# Designing a minibinder against LtrA

The target is the group II intron-encoded protein LtrA from Photobacterium damsela subsp. piscicida, possibly just one domain of it.

Target sequence: MTSTSLMEQICSSTNLNQALRRVKKNKGCAGVDKLDINATISQLRQASNGKLLRQSLLDGSYQPQPVLGVEIPKPSGGARQLGIPTVLDRIVQQAITSTLSVKVDLYWRPV

Its binding site combines helical surfaces with a loop, and the binder is a helical protein of 70 residues.

Starting binder: DSDYEKIAQILANFVRDTGYLSKELLRAFVQAVGKEDAAKYLLREADIAEKEGDLFAARKFREMAEEISQ

In silico complex, binder last:
């Protein structure tokens, strides 16, 4: 049983690498940031970028980037882009999904 | 301090800013917090979005709440 917080589990190296592998397997196209999976991985492996992602996940402040697609103005200002999420956003969603799924299935964990 | 509240905030940001949340993620969140609590959160976010005039986000949150209530 781990004493690590749920947010720390989400941003752990093991969990993020698993999420990367799942997104890479699907070979999704780049989003609005024009970074494909390999470029996104290279950026995340730079220490400052990995730290920024980890910090934003730990404090719950992560802001997704607009997706490639149709833009819709938001009443609060800025734009919403519908369509293909960035690779980073897909990795983040996968990392959260994997962590929550493990919590639900704790009885069957190999030990 | 609730890690589920931080997760819910990130999910709401995805809906508001991109209109996209994977169905697998929504299902995992519902399994983690329960249908009743997840639906209450989604409907609260829908009401906030509607008061702000963001009818797109309000519709998305309500669709998600309806889907998990079946």
């Amino acid at each position: 049983m781990t004493s690590t917080s749920l947010m720390e589990q989400i941003c752990s190296s093991t969990n993020l690498n698993q999420a990367l592998r799942r997104v890479k397997k699907n070979k999704g196209c780049a989003g609005v940031d024009k970074l494909d999976i390999n470029a996104t991985i290279s950026q995340l492996r730079q220490a400052s970028n990995g730290k920024l992602l980890r910090q934003s996940l730990l404090d719950g402040s992560y802001q997704p980037q607009p997706v490639l697609g149709v833009e819709i103005p938001k009443p609060s200002g800025g734009a919403r882009q519908l369509g293909i999420p960035t690779v980073l956003d897909r990795i983040v969603q996968q990392a959260i999904t994997s962590t929550l799924s493990v919590k639900v299935d704790l009885y069957w964990r190999p030990v | 301090d609730s890690d589920y509240e931080k997760i819910a905030q990130i999910l709401a940001n995805f809906v508001r800013d991109t209109g996209y949340l994977s169905k697998e993620l929504l299902r995992a969140f519902v399994q983690a917090v329960g249908k009743e609590d997840a639906a209450k959160y989604l409907l609260r976010e829908a009401d906030i979005a509607e008061k702000e005039g963001d009818l797109f986000a309000a519709r998305k949150f309500r669709e998600m709440a309806e889907e998990i209530s079946q």

The binder's first helix runs from target Leu6 and Met7 along the target's Gly60–Val67 loop. Its second helix lies against the target helix bearing Gln93, Ile96, Thr97 and Leu100. All structures and binding outcomes here are computed predictions, not measurements.

Each round mutates the best binder so far, called the reference. Residues belong to the binder unless identified as the target's.

## Round 1

Following Arg16→Lys, Ser22→Pro, Leu25→Val and Asp37→Glu, how does the binder compare with the reference? It is predicted to bind worse.

In the second helix, Leu25 rests against target Gln93, Ile96 and Thr97, a patch the shorter valine hardly reaches. Proline, which has no backbone NH, loses the hydrogen bond from loop position 22 to target Gln93, and position 16 loses its bond to target Arg80. Any of these losses could contribute.

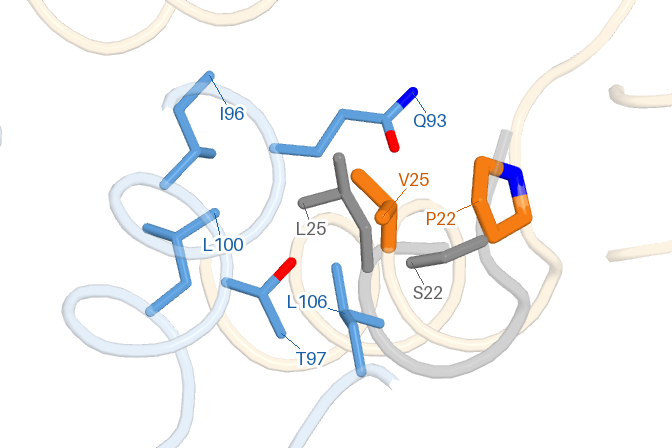
Leu25→Val and Ser22→Pro near target Gln93, Ile96 and Thr97, with old side chains gray, new ones orange and target residues blue. Only one of the repeated predictions is pictured each time, with dashes for its possible hydrogen bonds; the discussion ignores those that don't recur across predictions.

## Round 2

Do Leu21→Val, Glu24→Arg, Leu25→Glu and Asp54→Glu sacrifice binding strength? Yes, predicted strength falls.

Glu25 brings a charge to a partly nonpolar patch and keeps only the contact with target Gln93. Arg24 touches target Thr97 but approaches target Arg22, which may repel it. Position 54 also gives up its salt bridge to target Arg80.

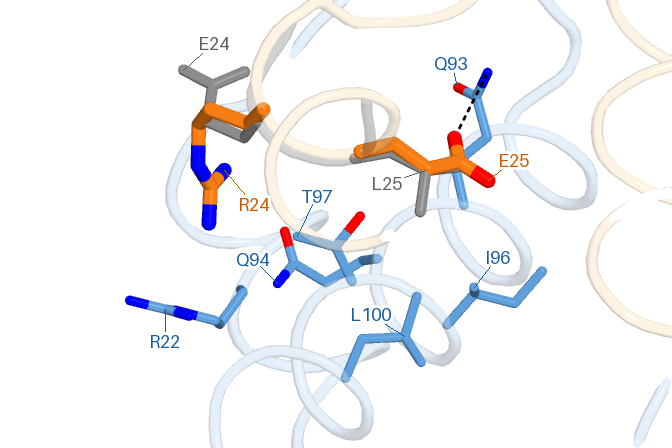
Leu25→Glu and Glu24→Arg near target Arg22, Gln93 and Thr97.

## Round 3

Do Lys6→Asn and Arg16→Gln strengthen the binder's hold? No, modelled binding gets weaker.

Both sit in the first helix. Gln16 retains the backbone bond to target Arg80. Asn6 bonds to the backbone of target Leu58 but no longer lies against target Met7. Losing lysine's long carbon chain, or two positive charges, may outweigh the new bond.

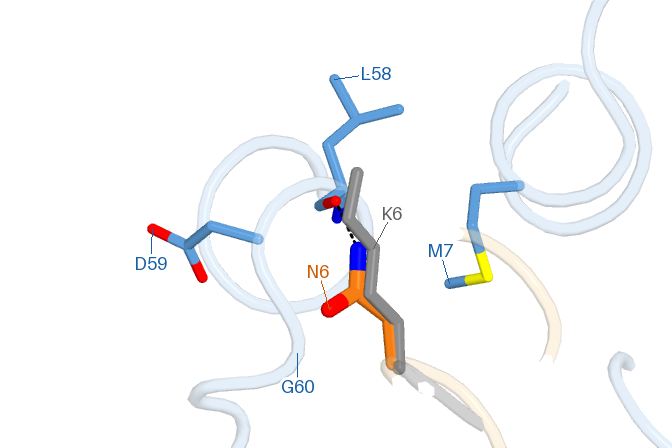
Lys6→Asn near target Met7, Leu58, Asp59 and Gly60.

## Round 4

If a variant with Gln9→Asn, Tyr41→Phe, Asp54→Glu and Ile68→Val were built, would it beat the reference? The prediction is yes, and all four mutations carry forward.

In the first helix, Gln9 only grazes target Gly60, whereas the shorter Asn9 hydrogen-bonds to its backbone. This is a plausible source of the gain, though it is not isolated. Residues 41 and 68 make no lasting target contact. The improvement comes despite the loss of salt bridges to target Arg80 and Lys74, suggesting that these are dispensable.

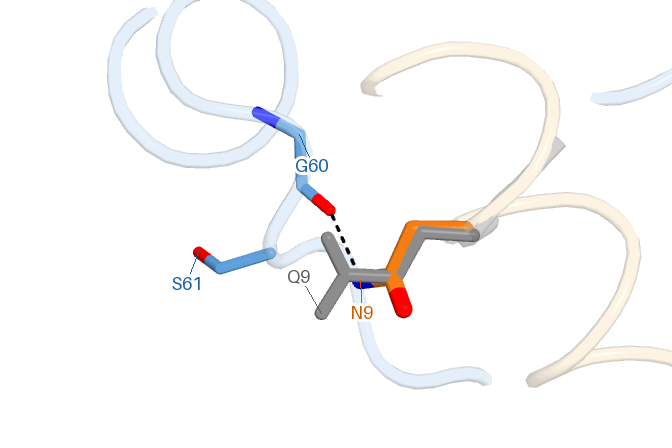
Gln9→Asn near target Gly60 and Ser61.

## Round 5

What is the expected outcome of Asp17→Asn and Ser22→Thr? Binding is predicted to improve, and this becomes the reference.

Asp17, in the first helix, simply rests on target Pro64. Asn17 keeps that contact and adds hydrogen bonds to target Gln63 and the target Pro64 backbone. Its amide can donate to a backbone carbonyl, as a carboxylate cannot, which may explain the gain. Thr22 preserves the backbone bond to target Gln93 and could also contribute.

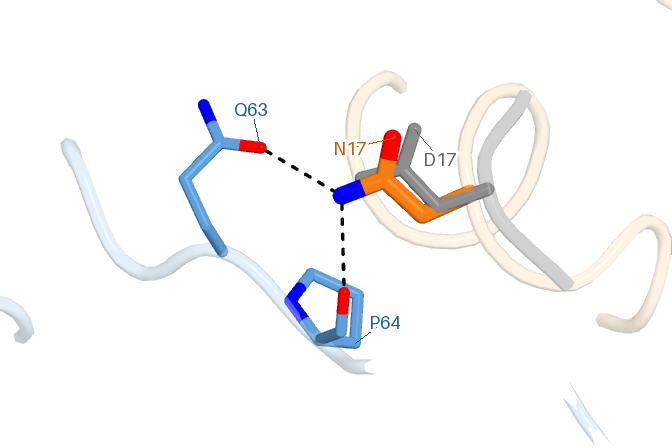
Asp17→Asn near target Gln63 and Pro64.

## Round 6

If Asn9→Arg, Leu25→Gly, Arg27→Lys and Phe41→Tyr were the only differences from the reference, would binding stay the same? No, it is predicted to drop sharply.

Glycine has no side chain to cover target Gln93, Ile96 and Thr97, and Arg9 loses the bond to target Gly60. These seem likelier causes than positions 27 and 41, which stay off the interface.

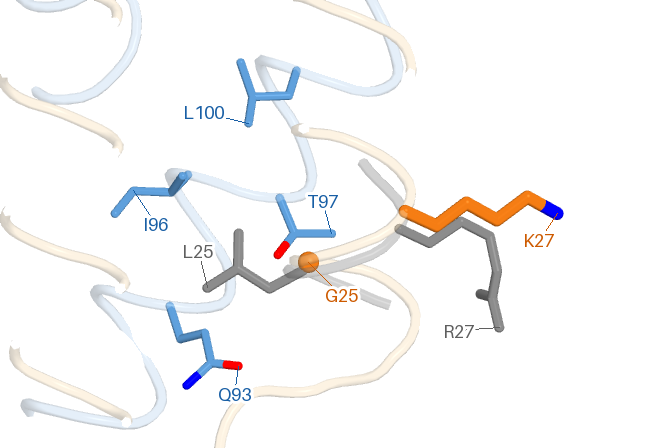
Leu25→Gly and Arg27→Lys with target Gln93, Ile96 and Thr97.

## Round 7

Following Lys6→Ile, Asn13→Tyr, Asn17→His and Leu25→Val, how does the binder compare? It is predicted to bind far worse than the reference.

Val25 keeps leucine's partners this time, so the damage may lie along the target loop. Ile6 leaves target Asp59 and Gly60, Tyr13 trades a bond to the backbone of target Tyr62 for one to target Gln63, and His17 loses its own bond to that glutamine. Asn9 also releases target Gly60.

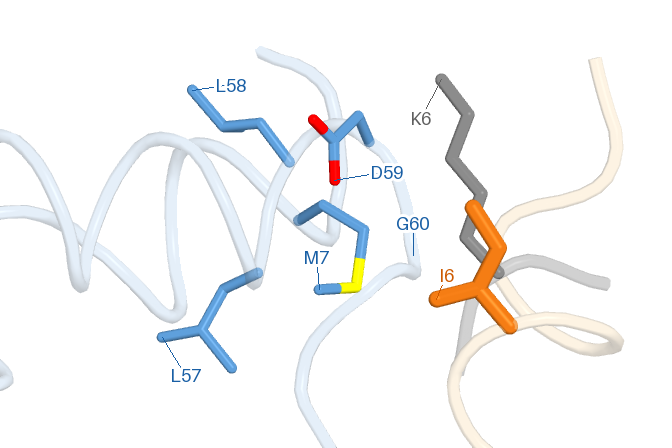
Lys6→Ile near target Met7, Asp59 and Gly60.

## Round 8

Do Glu5→Asp, Val30→Ala, Val33→Ile and Ala39→Ile sacrifice binding strength? No, predicted strength improves, and all four are kept.

None of these residues, spread over the first three helices, steadily touches the target before or after. Elsewhere, the Tyr20 backbone gains a hydrogen bond to target Gln93. Repacking within the binder may adjust its fit, but the contacts do not settle the cause.

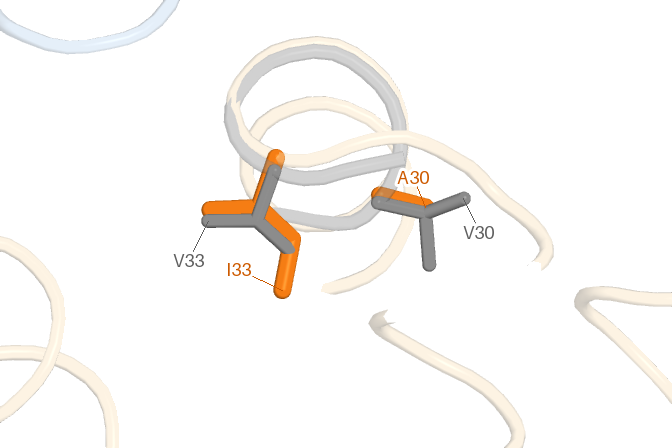
Val30→Ala and Val33→Ile, with no target residue close enough to draw.

## Round 9

Do Phe14→Tyr, Tyr20→Thr, Leu25→Ile and Ala28→Gly strengthen the binder's hold? No, computed binding weakens.

Tyr14, in the first helix, retains the ring's contacts and adds bonds to the backbones of target Asp89 and Gln93. However, Thr20 loses its bond to target Gln93, Ile25 misses target Thr97, and Gly28, Ile7 and Phe29 all loosen from target Leu100. The added bonds apparently do not compensate.

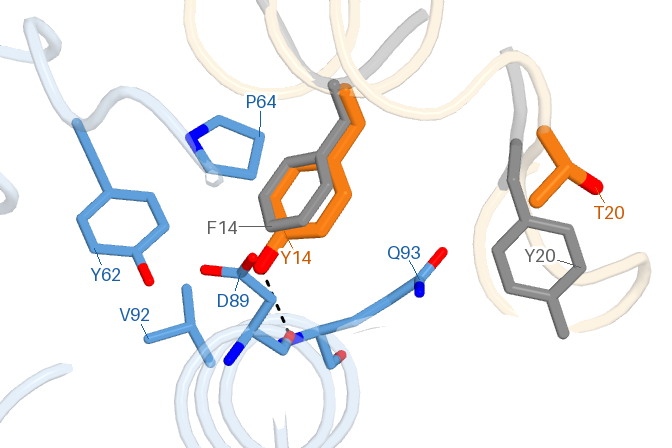
Phe14→Tyr and Tyr20→Thr near target Tyr62, Asp89 and Gln93.

## Round 10

If a variant with Asn9→Arg, Leu25→Gly, Lys60→Arg and Glu67→Ala were built, would it beat the reference? Probably not; it is predicted to fall short.

Here Arg9 bonds to the backbones of target Asp59 and Gly60, while positions 60 and 67 of the binder remain off the interface. Gly25 again strips away leucine's packing, making it the leading suspect, although Tyr20 also loses its bond to target Gln93.

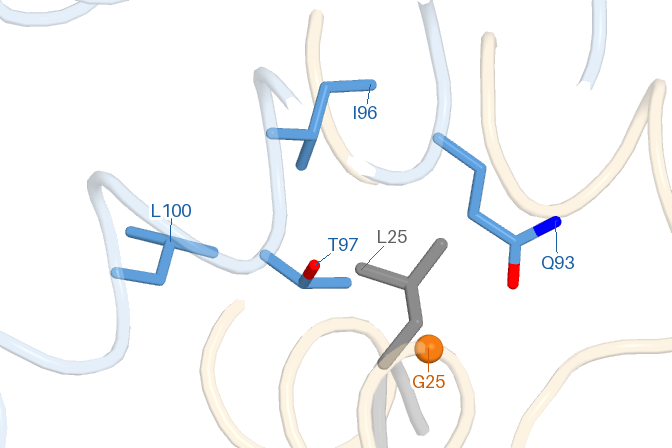
Leu25→Gly near target Gln93, Ile96 and Thr97.

## Round 11

What is the expected outcome of Glu24→His, Leu25→Gln, Phe29→Trp and Ala32→Ile? Predicted binding is greatly diminished.

The second helix gains hydrogen bonds, from His24 to target Ser101 and from Gln25 to target Gln93 and Thr97, and Ile32 adds packing. Yet leucine's contact with target Ile96 disappears, while Trp29 and Ile7 lose their close fit with target Leu100. The original nonpolar fit seems to matter more.

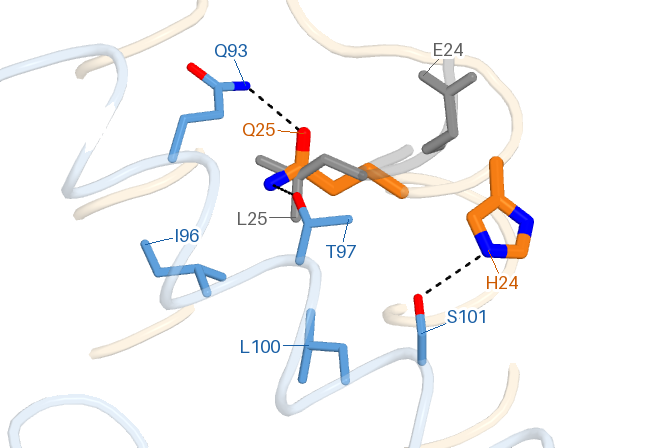
Leu25→Gln and Glu24→His near target Gln93, Thr97 and Ser101.

## Round 12

If Thr22→Ser and Glu54→Asp were the only differences, would binding stay the same? No, it is expected to decrease.

Both restore starting loop residues. Asp54 regains the salt bridge to target Arg80, and Ser22 keeps the backbone bond to target Gln93, but Thr18 slips off target Pro64. Threonine's extra methyl at position 22 may steady the binder's loop, though the contacts offer only a partial explanation.

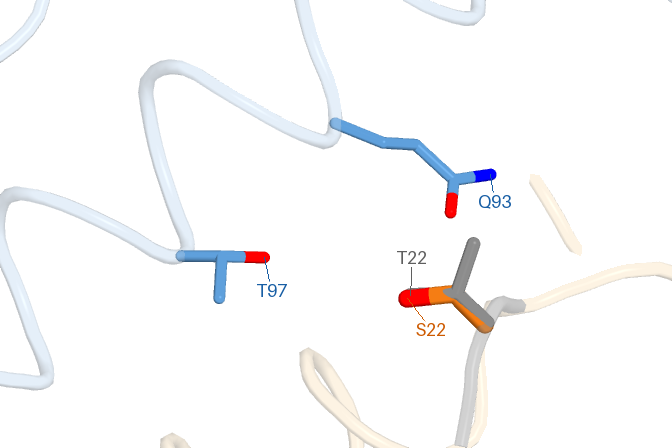
Thr22→Ser near target Gln93 and Thr97, with the old binder overlaid on the new pose.

## Round 13

Following Asn9→Ser, Ile10→Met, Phe14→Ile and Thr22→Leu, how does the binder compare? Its modelled binding is far worse.

Phe14 bridges the target's loop and helix, touching target Tyr62, Pro64, Asp89, Val92 and Gln93. Isoleucine fails to reach target Asp89 and Val92. Met10 shifts from the target loop toward target Met7 and Ile96, and Ser9 loses the bond to target Gly60. Together these changes probably loosen the first helix's grip, while Leu22 retains its backbone bond.

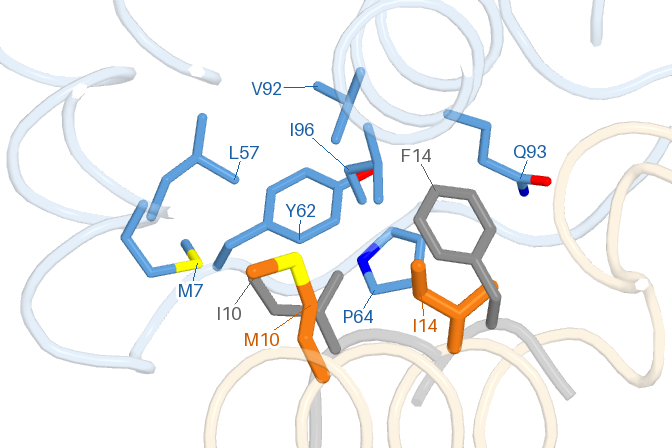
Phe14→Ile and Ile10→Met near target Met7, Tyr62, Val92 and Ile96.

## Round 14

Do Leu25→Asn and Ala28→Asn sacrifice binding strength? Yes, the predicted loss is large.

Asn25 hydrogen-bonds to target Gln93 and Thr97, and Asn28 to target Ser101, while Phe29 loses contact with target Leu100. Burying an amide means stripping away its water, and on this partly nonpolar face the new bonds probably do not repay that cost.

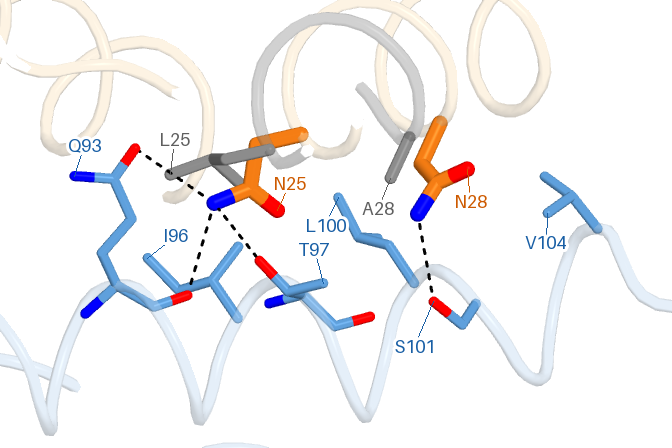
Leu25→Asn and Ala28→Asn near target Gln93, Thr97, Leu100 and Ser101.

## Round 15

Do Tyr4→Leu, Ile10→Tyr, Thr18→Ile and Gln31→Trp strengthen the binder's hold? No, it is predicted to weaken.

Tyr10 bonds to the backbones of target Ser56, Leu57 and Gly60, but Asn9 and Asn13 lose their bonds to the target loop, perhaps displaced by the larger ring. Ile18 exchanges target Pro64 for target Pro85. Positions 4 and 31 keep their partners.

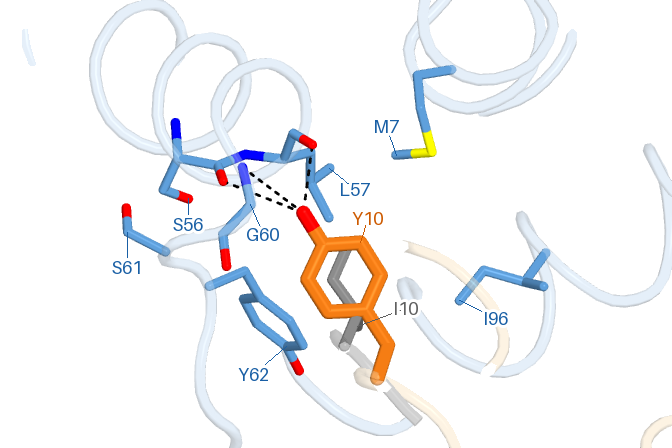
Ile10→Tyr near target Ser56, Leu57, Gly60 and Tyr62.

## Round 16

If a variant with Tyr4→Asn, Asn17→Tyr, Glu24→Tyr and Phe29→Leu were built, would it beat the reference? Probably not; its computed binding is weaker.

Asn4 and Leu29 reach target Trp108, but position 4 abandons target Leu6, and Ile7 leaves target Leu100. Tyr17 lacks asparagine's bond to the backbone of target Pro64, while position 24 still only brushes target Thr97. The new contacts appear to be a poor trade.

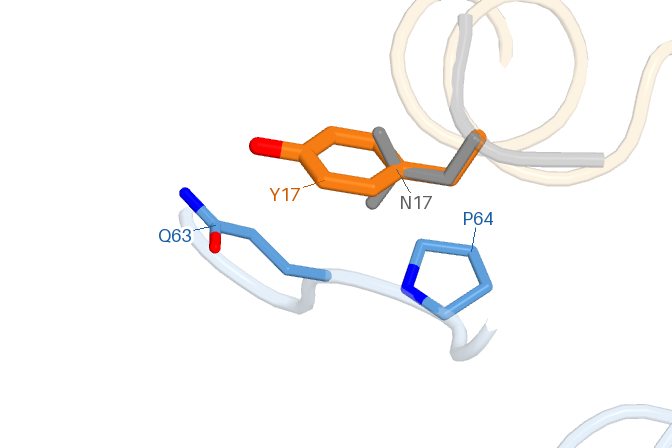
Asn17→Tyr near target Gln63 and Pro64.

## Round 17

What is the expected outcome of Phe14→Leu and Gln31→Met? Binding is predicted to be much weaker.

Met31 keeps target Val104 and adds target Trp108. Leu14, however, loses target Tyr62, Asp89 and Val92, and both Lys6 and Asn9 disengage from target Gly60. As in round 13, a smaller aliphatic side chain seems unable to replace the ring.

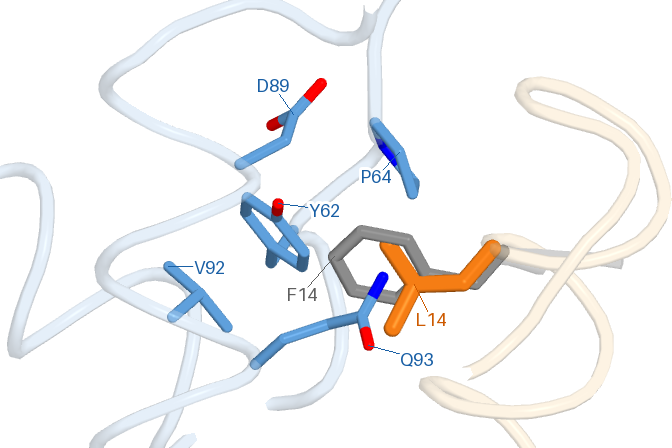
Phe14→Leu near target Tyr62, Pro64, Asp89, Val92 and Gln93.

## What this target wants

The best design comes from round 8 and includes the mutations of rounds 4 and 5. It is predicted to bind far better than the start, with a confidently modelled interface.

Final binder: DSDYDKIANILANFVRNTGYLTKELLRAFAQAIGKEDAIKFLLREADIAEKEGELFAARKFREMAEEVSQ

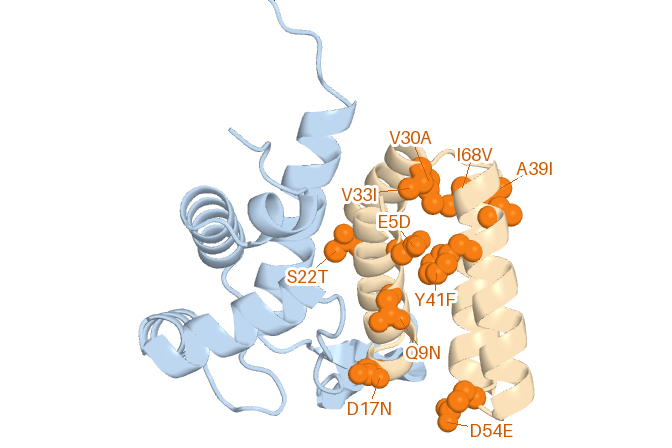
The final complex, with the target pale blue, the binder pale orange and side chains that differ from the start as orange spheres.

Because mutations always come in groups, the preferences at each position are inferences. The predictions favor a nonpolar center, with Phe14 spanning the target's loop and helix and Leu25 covering target Gln93, Ile96 and Thr97. Around it, Ile7, Ala28 and Phe29 meet target Leu100, while Asp3, Tyr4 and Lys6 cover target Leu6 and Met7.

Along the target loop, they favor a compact Ile10 and short amides at positions 9, 13 and 17 that bond to the target backbone. In the binder's own loop, they favor Tyr20 and Thr22, whose backbones bond to target Gln93.

The predictions argue against aliphatic replacements for Phe14, smaller or polar residues at position 25, and bulky replacements for the three asparagines. Extra hydrogen bonds or a salt bridge to target Arg80 do not ensure better predicted binding, particularly when existing packing is lost.